Mutating a minibinder against PuhC

The target is the photosynthetic complex assembly protein PuhC from Burkholderiales.

Target sequence: MQISGPAVPQETMAVQWKRDLAFVGQSNGDIAVMDVASRQEVARFHGEQGFLRGSLRALNRERKRNGMSPDLPFQLTGYVDGRITLLDTATGQRLNLESFGPTNSAVFSQLQWAKPAT

Starting binder: SLETIYQLGLELGARPEASPELVSEIVEFMRKFRAELNEELGEPVDFDALSEEEAIDRLMDFVIKYAQRNQ

Structure prediction before any mutation:
Amino acid sequence: MQISGPAVPQETMAVQWKRDLAFVGQSNGDIAVMDVASRQEVARFHGEQGFLRGSLRALNRERKRNGMSPDLPFQLTGYVDGRITLLDTATGQRLNLESFGPTNSAVFSQLQWAKPAT
Amino acid sequence: SLETIYQLGLELGARPEASPELVSEIVEFMRKFRAELNEELGEPVDFDALSEEEAIDRLMDFVIKYAQRNQ
């Protein structure tokens, strides 16, 4: 159902894919990416990951303000027109990842294909 | 301007090996526009008291908020 009003509808494009992913900090400083549907680790980030770490810290700061765990999943959605969003369903924050440029958005968009090691 | 700071934040995020000199220049630029940054962040941040790492964290906070506002 579309909400009527003066605002232009933003989500009229068809969803191409969607993944619920948790970004779980590890004791060695890595970030493990956990796929909710399969309950498996599908990616892991080592070392400096500027935009990834920065954007997650910003979103998790809002979670912390609301007493929420940084381990709760985010919803990563790709649309048929190539737009990609990261939604924090716990806080309602949404990032239009394409607006941050191709290099920064690619850090998240590659997770569309992420699969468990082996 | 805030747009300039936003673009610098995007560049810094895209380049994980940014030089210490670039980071320092960005931090000094943020201090110059602290009033505008604090209004956008919605809280009083003491940019003189922050380490460079802490300032970069707040730059990313600003980048996220600025993008959400202008979407």

All structures and outcomes here come from computational predictions of the binding interface, not from measurement.

1. Problem: In helix 3 of the starting binder, our first template, Ile64 rests against target Ser55, Ala58, Leu95 and Phe100. Predict how Ile64Val affects complex formation. Solution: Complex formation is predicted to be about the same, so the template stays. Valine reaches only target Ala58 and Leu95, suggesting that a slightly smaller hydrophobic side chain suffices.

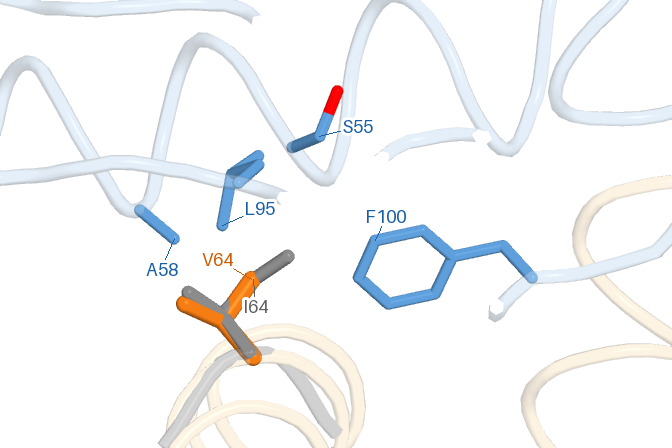
Ile64Val, with the old side chain gray, the new one orange, and target Ser55, Ala58, Leu95 and Phe100 blue. In every panel, a dashed line is a polar contact in that particular model; a bond that most other predictions lack is treated as absent in the text.

2. Problem: Binder loop residue Glu17 has no lasting contact, while Gln68 in helix 3 touches target Leu95 and hydrogen-bonds to the Arg94 backbone. What verdict would you give Glu17Asn with Gln68Glu? Solution: Very favourable; predicted binding rises greatly, and this design becomes the template. Asn17 stays unengaged, while Glu68 lies against target Gln93 and hydrogen-bonds to it. Binder Lys65 gains a salt bridge to target Glu62. The new polar pairings may explain the gain, though neither mutation is tested alone.

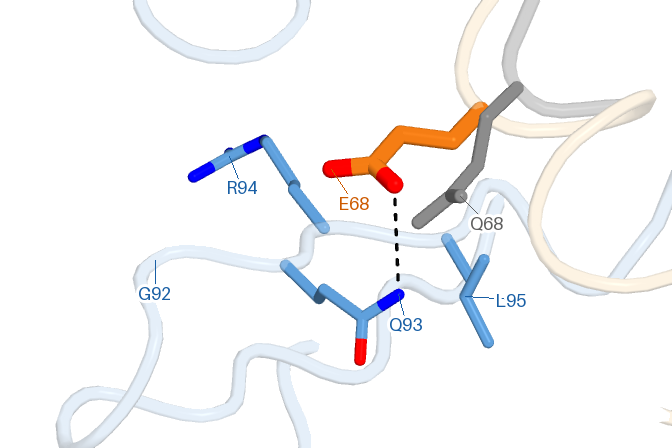
Gln68Glu beside target Gln93, Arg94 and Leu95.

3. Problem: Binder Leu10 in helix 1 touches target Phe100, and its backbone hydrogen-bonds to target Asn104. Lys65 in helix 3 pairs with target Glu62, near target Arg65. Do Leu10Ile and Lys65Arg give better affinity than the template has? Solution: No, predicted affinity is much poorer. Both positions keep their partners, and small packing losses at target Ala58 and Gln93 hardly explain the drop.

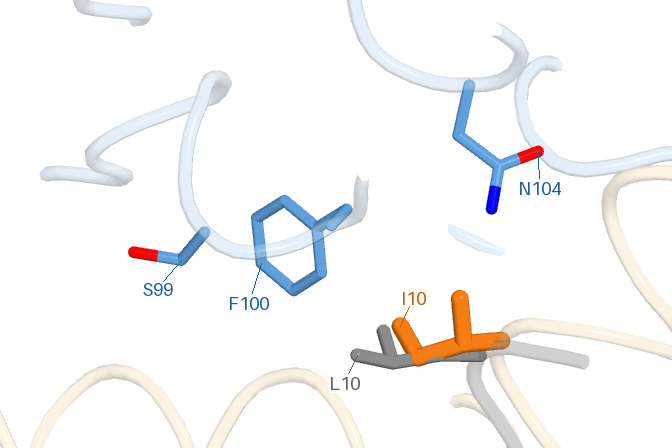
Leu10Ile beside target Ser99, Phe100 and Asn104.

4. Problem: Binder Leu10 touches target Phe100, Asp57 in helix 3 forms salt bridges with target Arg57 and Arg61, and terminal Gln71 meets target Leu95 and Asn96. If Leu10Phe, Asp57Tyr and Gln71Leu were the only differences from the template, would binding remain the same? Solution: No, it is predicted to decrease sharply. No reliable bound arrangement emerges, perhaps because of crowding at position 10 or the lost negative charge.

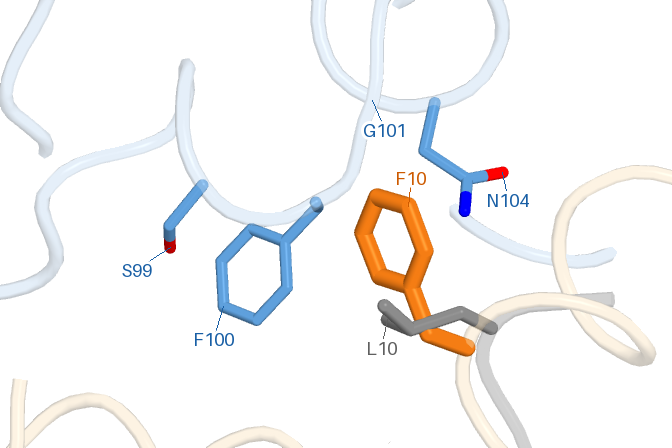
Leu10Phe overlaid on the template's pose, with target Ser99, Phe100, Gly101 and Asn104.

5. Problem: Binder Leu41 in helix 2 grazes target Arg65. In helix 3, Val63 touches target Phe100 and Ile64 touches target Leu95. True or false: Leu41Ile, Val63Pro and Ile64Glu together change binding very little. Solution: False; predicted binding deteriorates severely, and the binder's placement becomes uncertain. Proline may disrupt the helix, and glutamate probably suits this hydrophobic patch poorly.

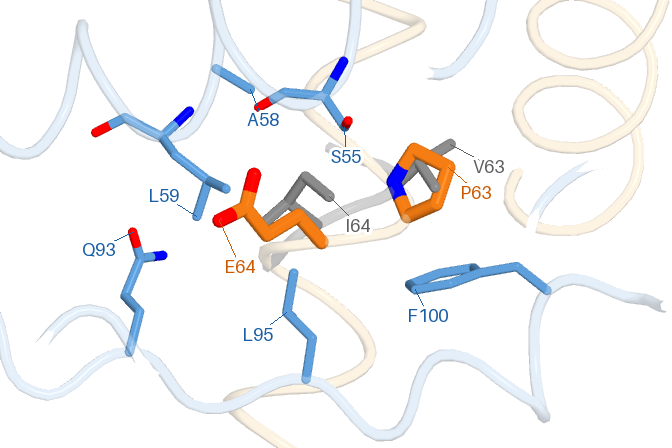
Ile64Glu and Val63Pro near target Ala58, Leu95 and Phe100.

6. Problem: Binder loop residues Arg15 and Asn17 lack stable contacts, while Ala67 in helix 3 touches target Phe100. Do Arg15Gln, Asn17Lys and Ala67Val compromise binding? Solution: No, they are a predicted improvement, and all three enter the template. Val67 covers target Ser99 as well as Phe100, Lys17 brushes target Glu48, and Gln15 stays free. Fuller packing by valine is a plausible cause, but the loop mutations may contribute.

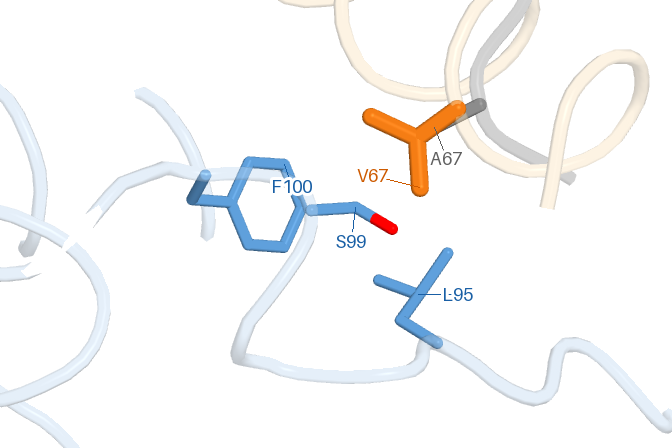
Ala67Val beside target Leu95, Ser99 and Phe100.

7. Problem: Binder Gly13 in helix 1 skims target Phe51 and Asn104, and loop residue Ala18 skims target Glu48. Gln71 hydrogen-bonds to the target backbone at Arg94 and Asn96. Predict how Gly13Ala, Ala18Tyr and Gln71Asn affect complex formation. Solution: It is predicted to be strongly disfavoured. Ala13 engages target Phe51 and Tyr18 engages target Glu48 and Gly50, but Asn71 merely grazes target Ser99, perhaps being too short to reach the strand. Binder Tyr6 and Asp57 also lose bonds to target Ser99 and Arg61, respectively.

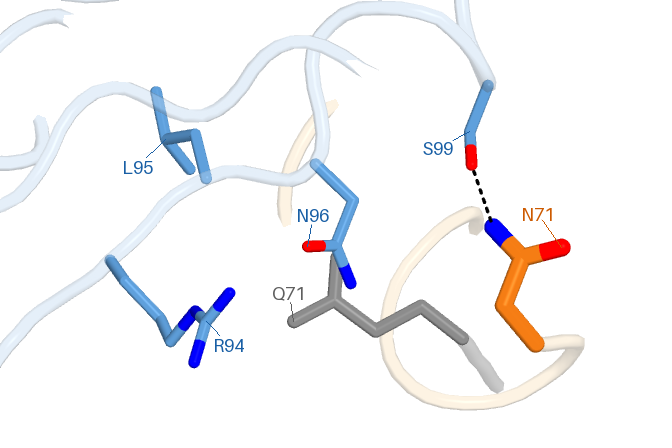
Gln71Asn near target Arg94, Leu95, Asn96 and Ser99.

8. Problem: Binder Asp61 in helix 3 forms salt bridges with target Arg61 and Arg65, Leu10 touches target Phe100, and Ala18 brushes target Glu48. What verdict would you give Leu10Phe, Ala18Met and Asp61Glu? Solution: Unfavourable; predicted binding falls steeply, leaving no dependable pose. Leu10Phe, shared with design 4, is a suspect, though the longer acid may also fit the arginines poorly.

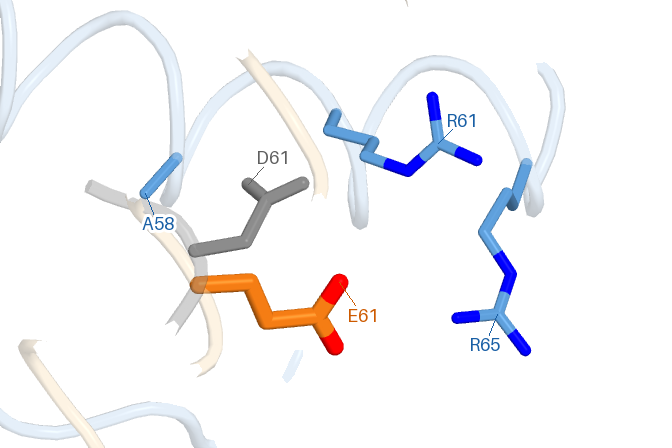
Asp61Glu beside target Ala58, Arg61 and Arg65.

9. Problem: Binder Leu10 sits against target Phe100, with its backbone bonded to target Asn104. Does Leu10His alone give better affinity than the template has? Solution: No, computed affinity is far poorer, and the binder cannot be placed reliably. Position 10 is therefore sensitive by itself; a polar ring probably cannot reproduce leucine's hydrophobic fit.

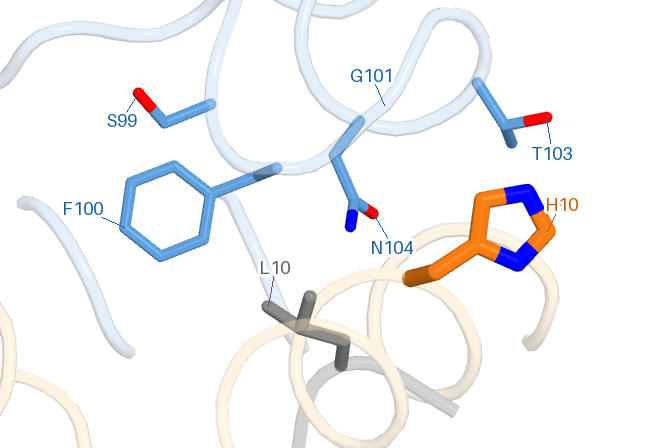
Leu10His near target Phe100, Thr103 and Asn104.

10. Problem: Binder loop residue Glu43 pairs with target Arg65, Lys65 grazes target Glu62, and Glu68 hydrogen-bonds to target Gln93. With only Glu43Gln, Lys65Phe and Glu68Tyr introduced, would binding remain the same? Solution: No, a large decrease is predicted. The binder shifts: Phe65 meets target Arg61, and Tyr68 contacts target Gln93, Arg94 and Leu95. Gln43 loses its partner and Asp57 loses its bridge to target Arg61, suggesting that the added aromatic packing cannot replace charge pairing.

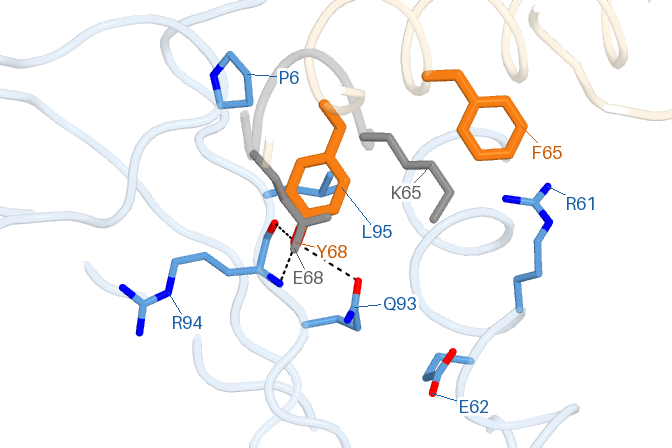
Glu68Tyr and Lys65Phe near target Arg61, Glu62, Gln93, Arg94 and Leu95.

11. Problem: In binder helix 1, Leu10 touches target Phe100 and Ala14 touches target Thr103, and both backbones bond to target Asn104. Lys17 brushes target Glu48. True or false: Leu10Trp, Ala14Val and Lys17His change binding very little. Solution: False; modelled binding deteriorates greatly, with no trustworthy pose. Larger side chains may hold helix 1 too far away for its backbone hydrogen bonds.

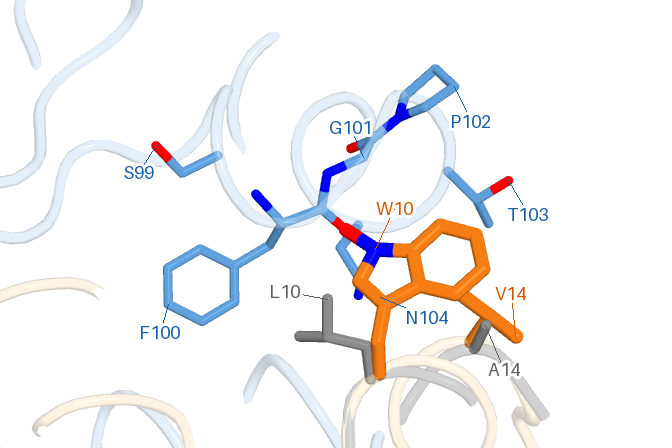
Leu10Trp and Ala14Val beside target Phe100, Thr103 and Asn104.

12. Problem: Binder Ala14 touches target Thr103, Glu43 pairs with target Arg65, and Ile64 lies against target Leu95 and Phe100. Do Ala14Pro, Glu43Arg and Ile64Gln compromise binding? Solution: Yes, severely in the prediction, which yields no clear placement. Helix distortion, charge repulsion and a polar group in a hydrophobic patch are all possible causes.

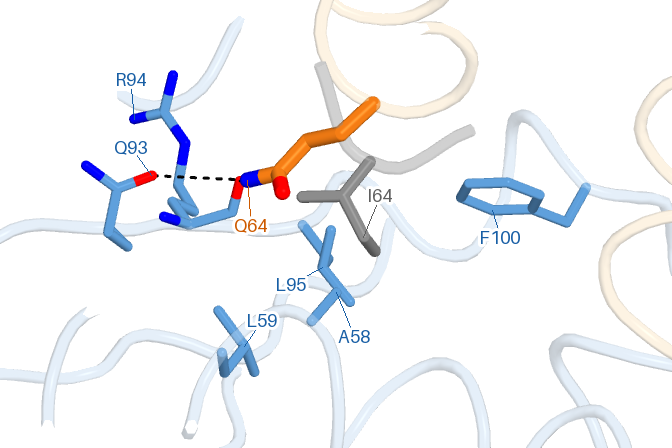
Ile64Gln near target Ala58, Leu59, Leu95 and Phe100.

13. Problem: Binder Tyr6 in helix 1 hydrogen-bonds to the target Ser99 backbone, Gly13 skims target Phe51, and Asp57 pairs with target Arg57 and Arg61. Predict how Tyr6Phe, Gly13Ala and Asp57Asn affect complex formation. Solution: It is predicted to be heavily disfavoured, and the pose is unresolved. The missing hydroxyl, added methyl and neutralised charge could each contribute.

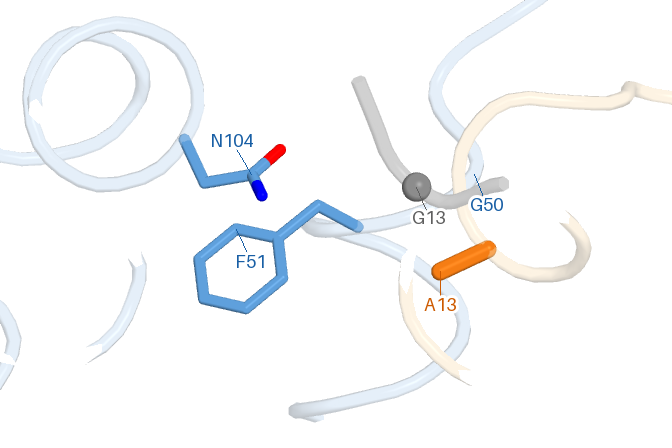
Gly13Ala beside target Gly50, Phe51 and Asn104.

14. Problem: Binder Lys17 brushes target Glu48, Arg58 in helix 3 sits near the similarly charged target Arg65, and Gln71 bonds to target Arg94 and Asn96. What verdict would you give Lys17Met, Arg58Ile and Gln71Asn? Solution: Unfavourable; expected binding goes far down. The binder moves, leaving Met17 against target Gly47, Ile58 unengaged and Asn71 just reaching target Ser99. Losing the strand hydrogen bonds, along with salt bridges to target Arg61 and Arg65, probably outweighs any relief from repulsion.

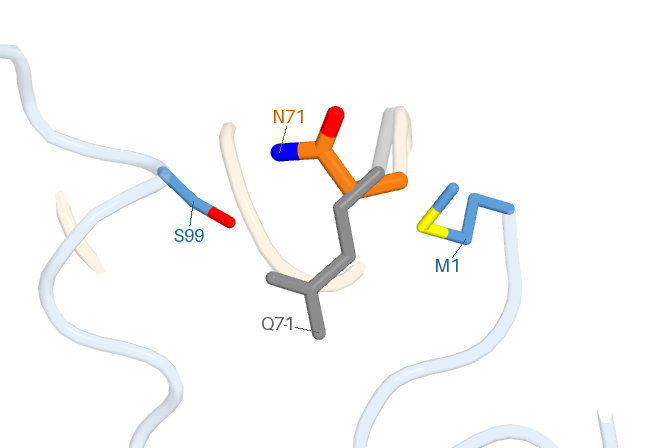
Gln71Asn with target Met1 and Ser99, the template overlaid on the new pose.

15. Problem: Binder Met60 in helix 3 covers target Phe51, Gly54, Ser55 and Ala58. Tyr6 bonds to target Ser99, and Ile64 touches target Leu95 and Phe100. Do Tyr6His, Met60Ser and Ile64Leu give better affinity than the template has? Solution: No, predicted affinity is much poorer, with no convincing pose. Serine may leave a gap where methionine packed, although its effect is not isolated.

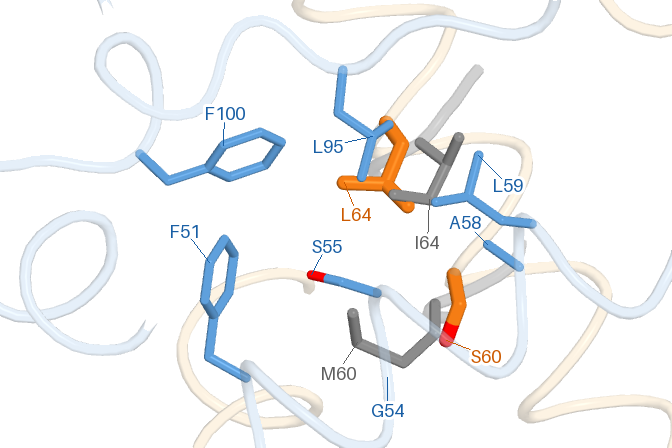
Ile64Leu and Met60Ser near target Phe51, Gly54, Ala58, Leu95 and Phe100.

16. Problem: Binder Met60 lies along the target helix from Phe51 to Ala58. If Met60Phe were the only difference from the template, would binding remain the same? Solution: No, it is predicted to increase, and this design becomes the template. Phe60 rests on target Phe51 and Gly54, while the backbones of binder Gly13 and Ala18 gain hydrogen bonds to target Phe51 and Glu48, respectively. A flat ring probably suits the surface that glycine leaves open.

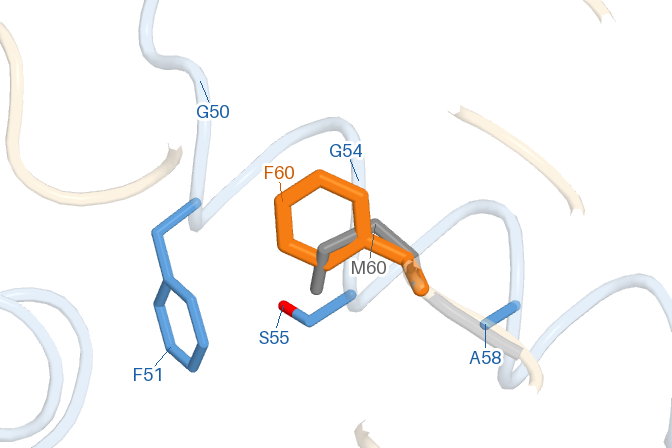
Met60Phe beside target Phe51, Gly54, Ser55 and Ala58.

17. Problem: Binder Leu10, Ala14 and Glu68 contact target Phe100, Thr103 and Gln93, respectively. True or false: Leu10Ile, Ala14Gly and Glu68Asn change binding very little. Solution: False; predicted binding deteriorates sharply. Ile10 keeps leucine's partners, but Gly14 loses target Thr103, Asn68 trades target Gln93 for the Arg94 backbone, and binder Gln71 loses its bonds to the target backbone. These losses may be responsible, as may isoleucine's branching, shared with design 3.

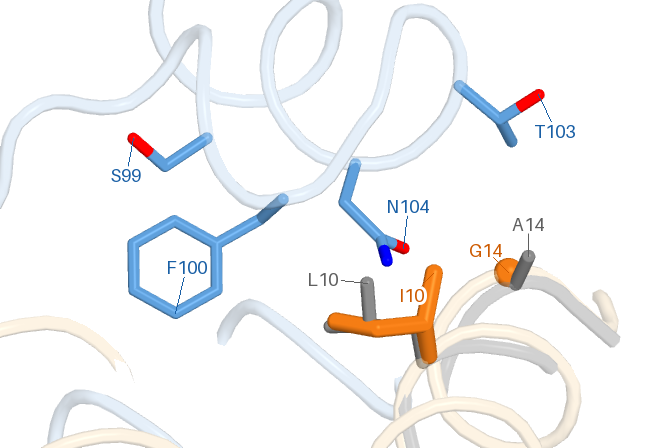
Leu10Ile and Ala14Gly beside target Phe100, Thr103 and Asn104.

Design 16 is the best overall and is predicted to bind far better than the start, with a confidently modelled interface. It carries Arg15Gln, Glu17Lys, Met60Phe, Ala67Val and Gln68Glu.

Final binder: SLETIYQLGLELGAQPKASPELVSEIVEFMRKFRAELNEELGEPVDFDALSEEEAIDRLFDFVIKYVERNQ

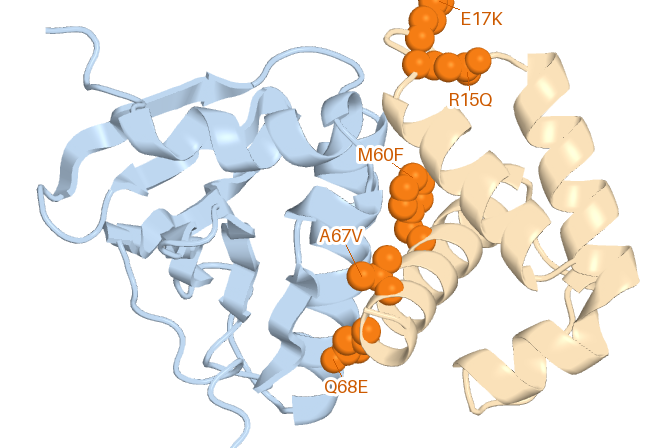
The final complex, with the target pale blue, the binder pale orange, and side chains that differ from the start as orange spheres.

The predictions favour a hydrophobic centre, with binder Leu10, Val63, Ile64 and Val67 around target Phe100, and binder Phe60 over target Phe51 and Gly54. Met60Phe is the only gain traced to a single mutation, and valine is tolerated at position 64 in the starting binder. Small residues at binder positions 13 and 14 appear to let helix 1 hydrogen-bond through its backbone to target Phe51 and Asn104.

Around that centre, they favour acids at binder positions 43, 57 and 61, facing target Arg57, Arg61 and Arg65. They also favour polar side chains long enough to reach their partners: Tyr6 to target Ser99, Glu68 to target Gln93, and Gln71 to the target backbone at Arg94 and Asn96.

The clearest thing to avoid is histidine at binder position 10. On the weaker evidence of combined mutations, the predictions also disfavour the other replacements tried for Leu10, proline in the contacting helices, polar residues at 60 or 64, a shorter side chain at 71, and removing the acids that face the target's arginines.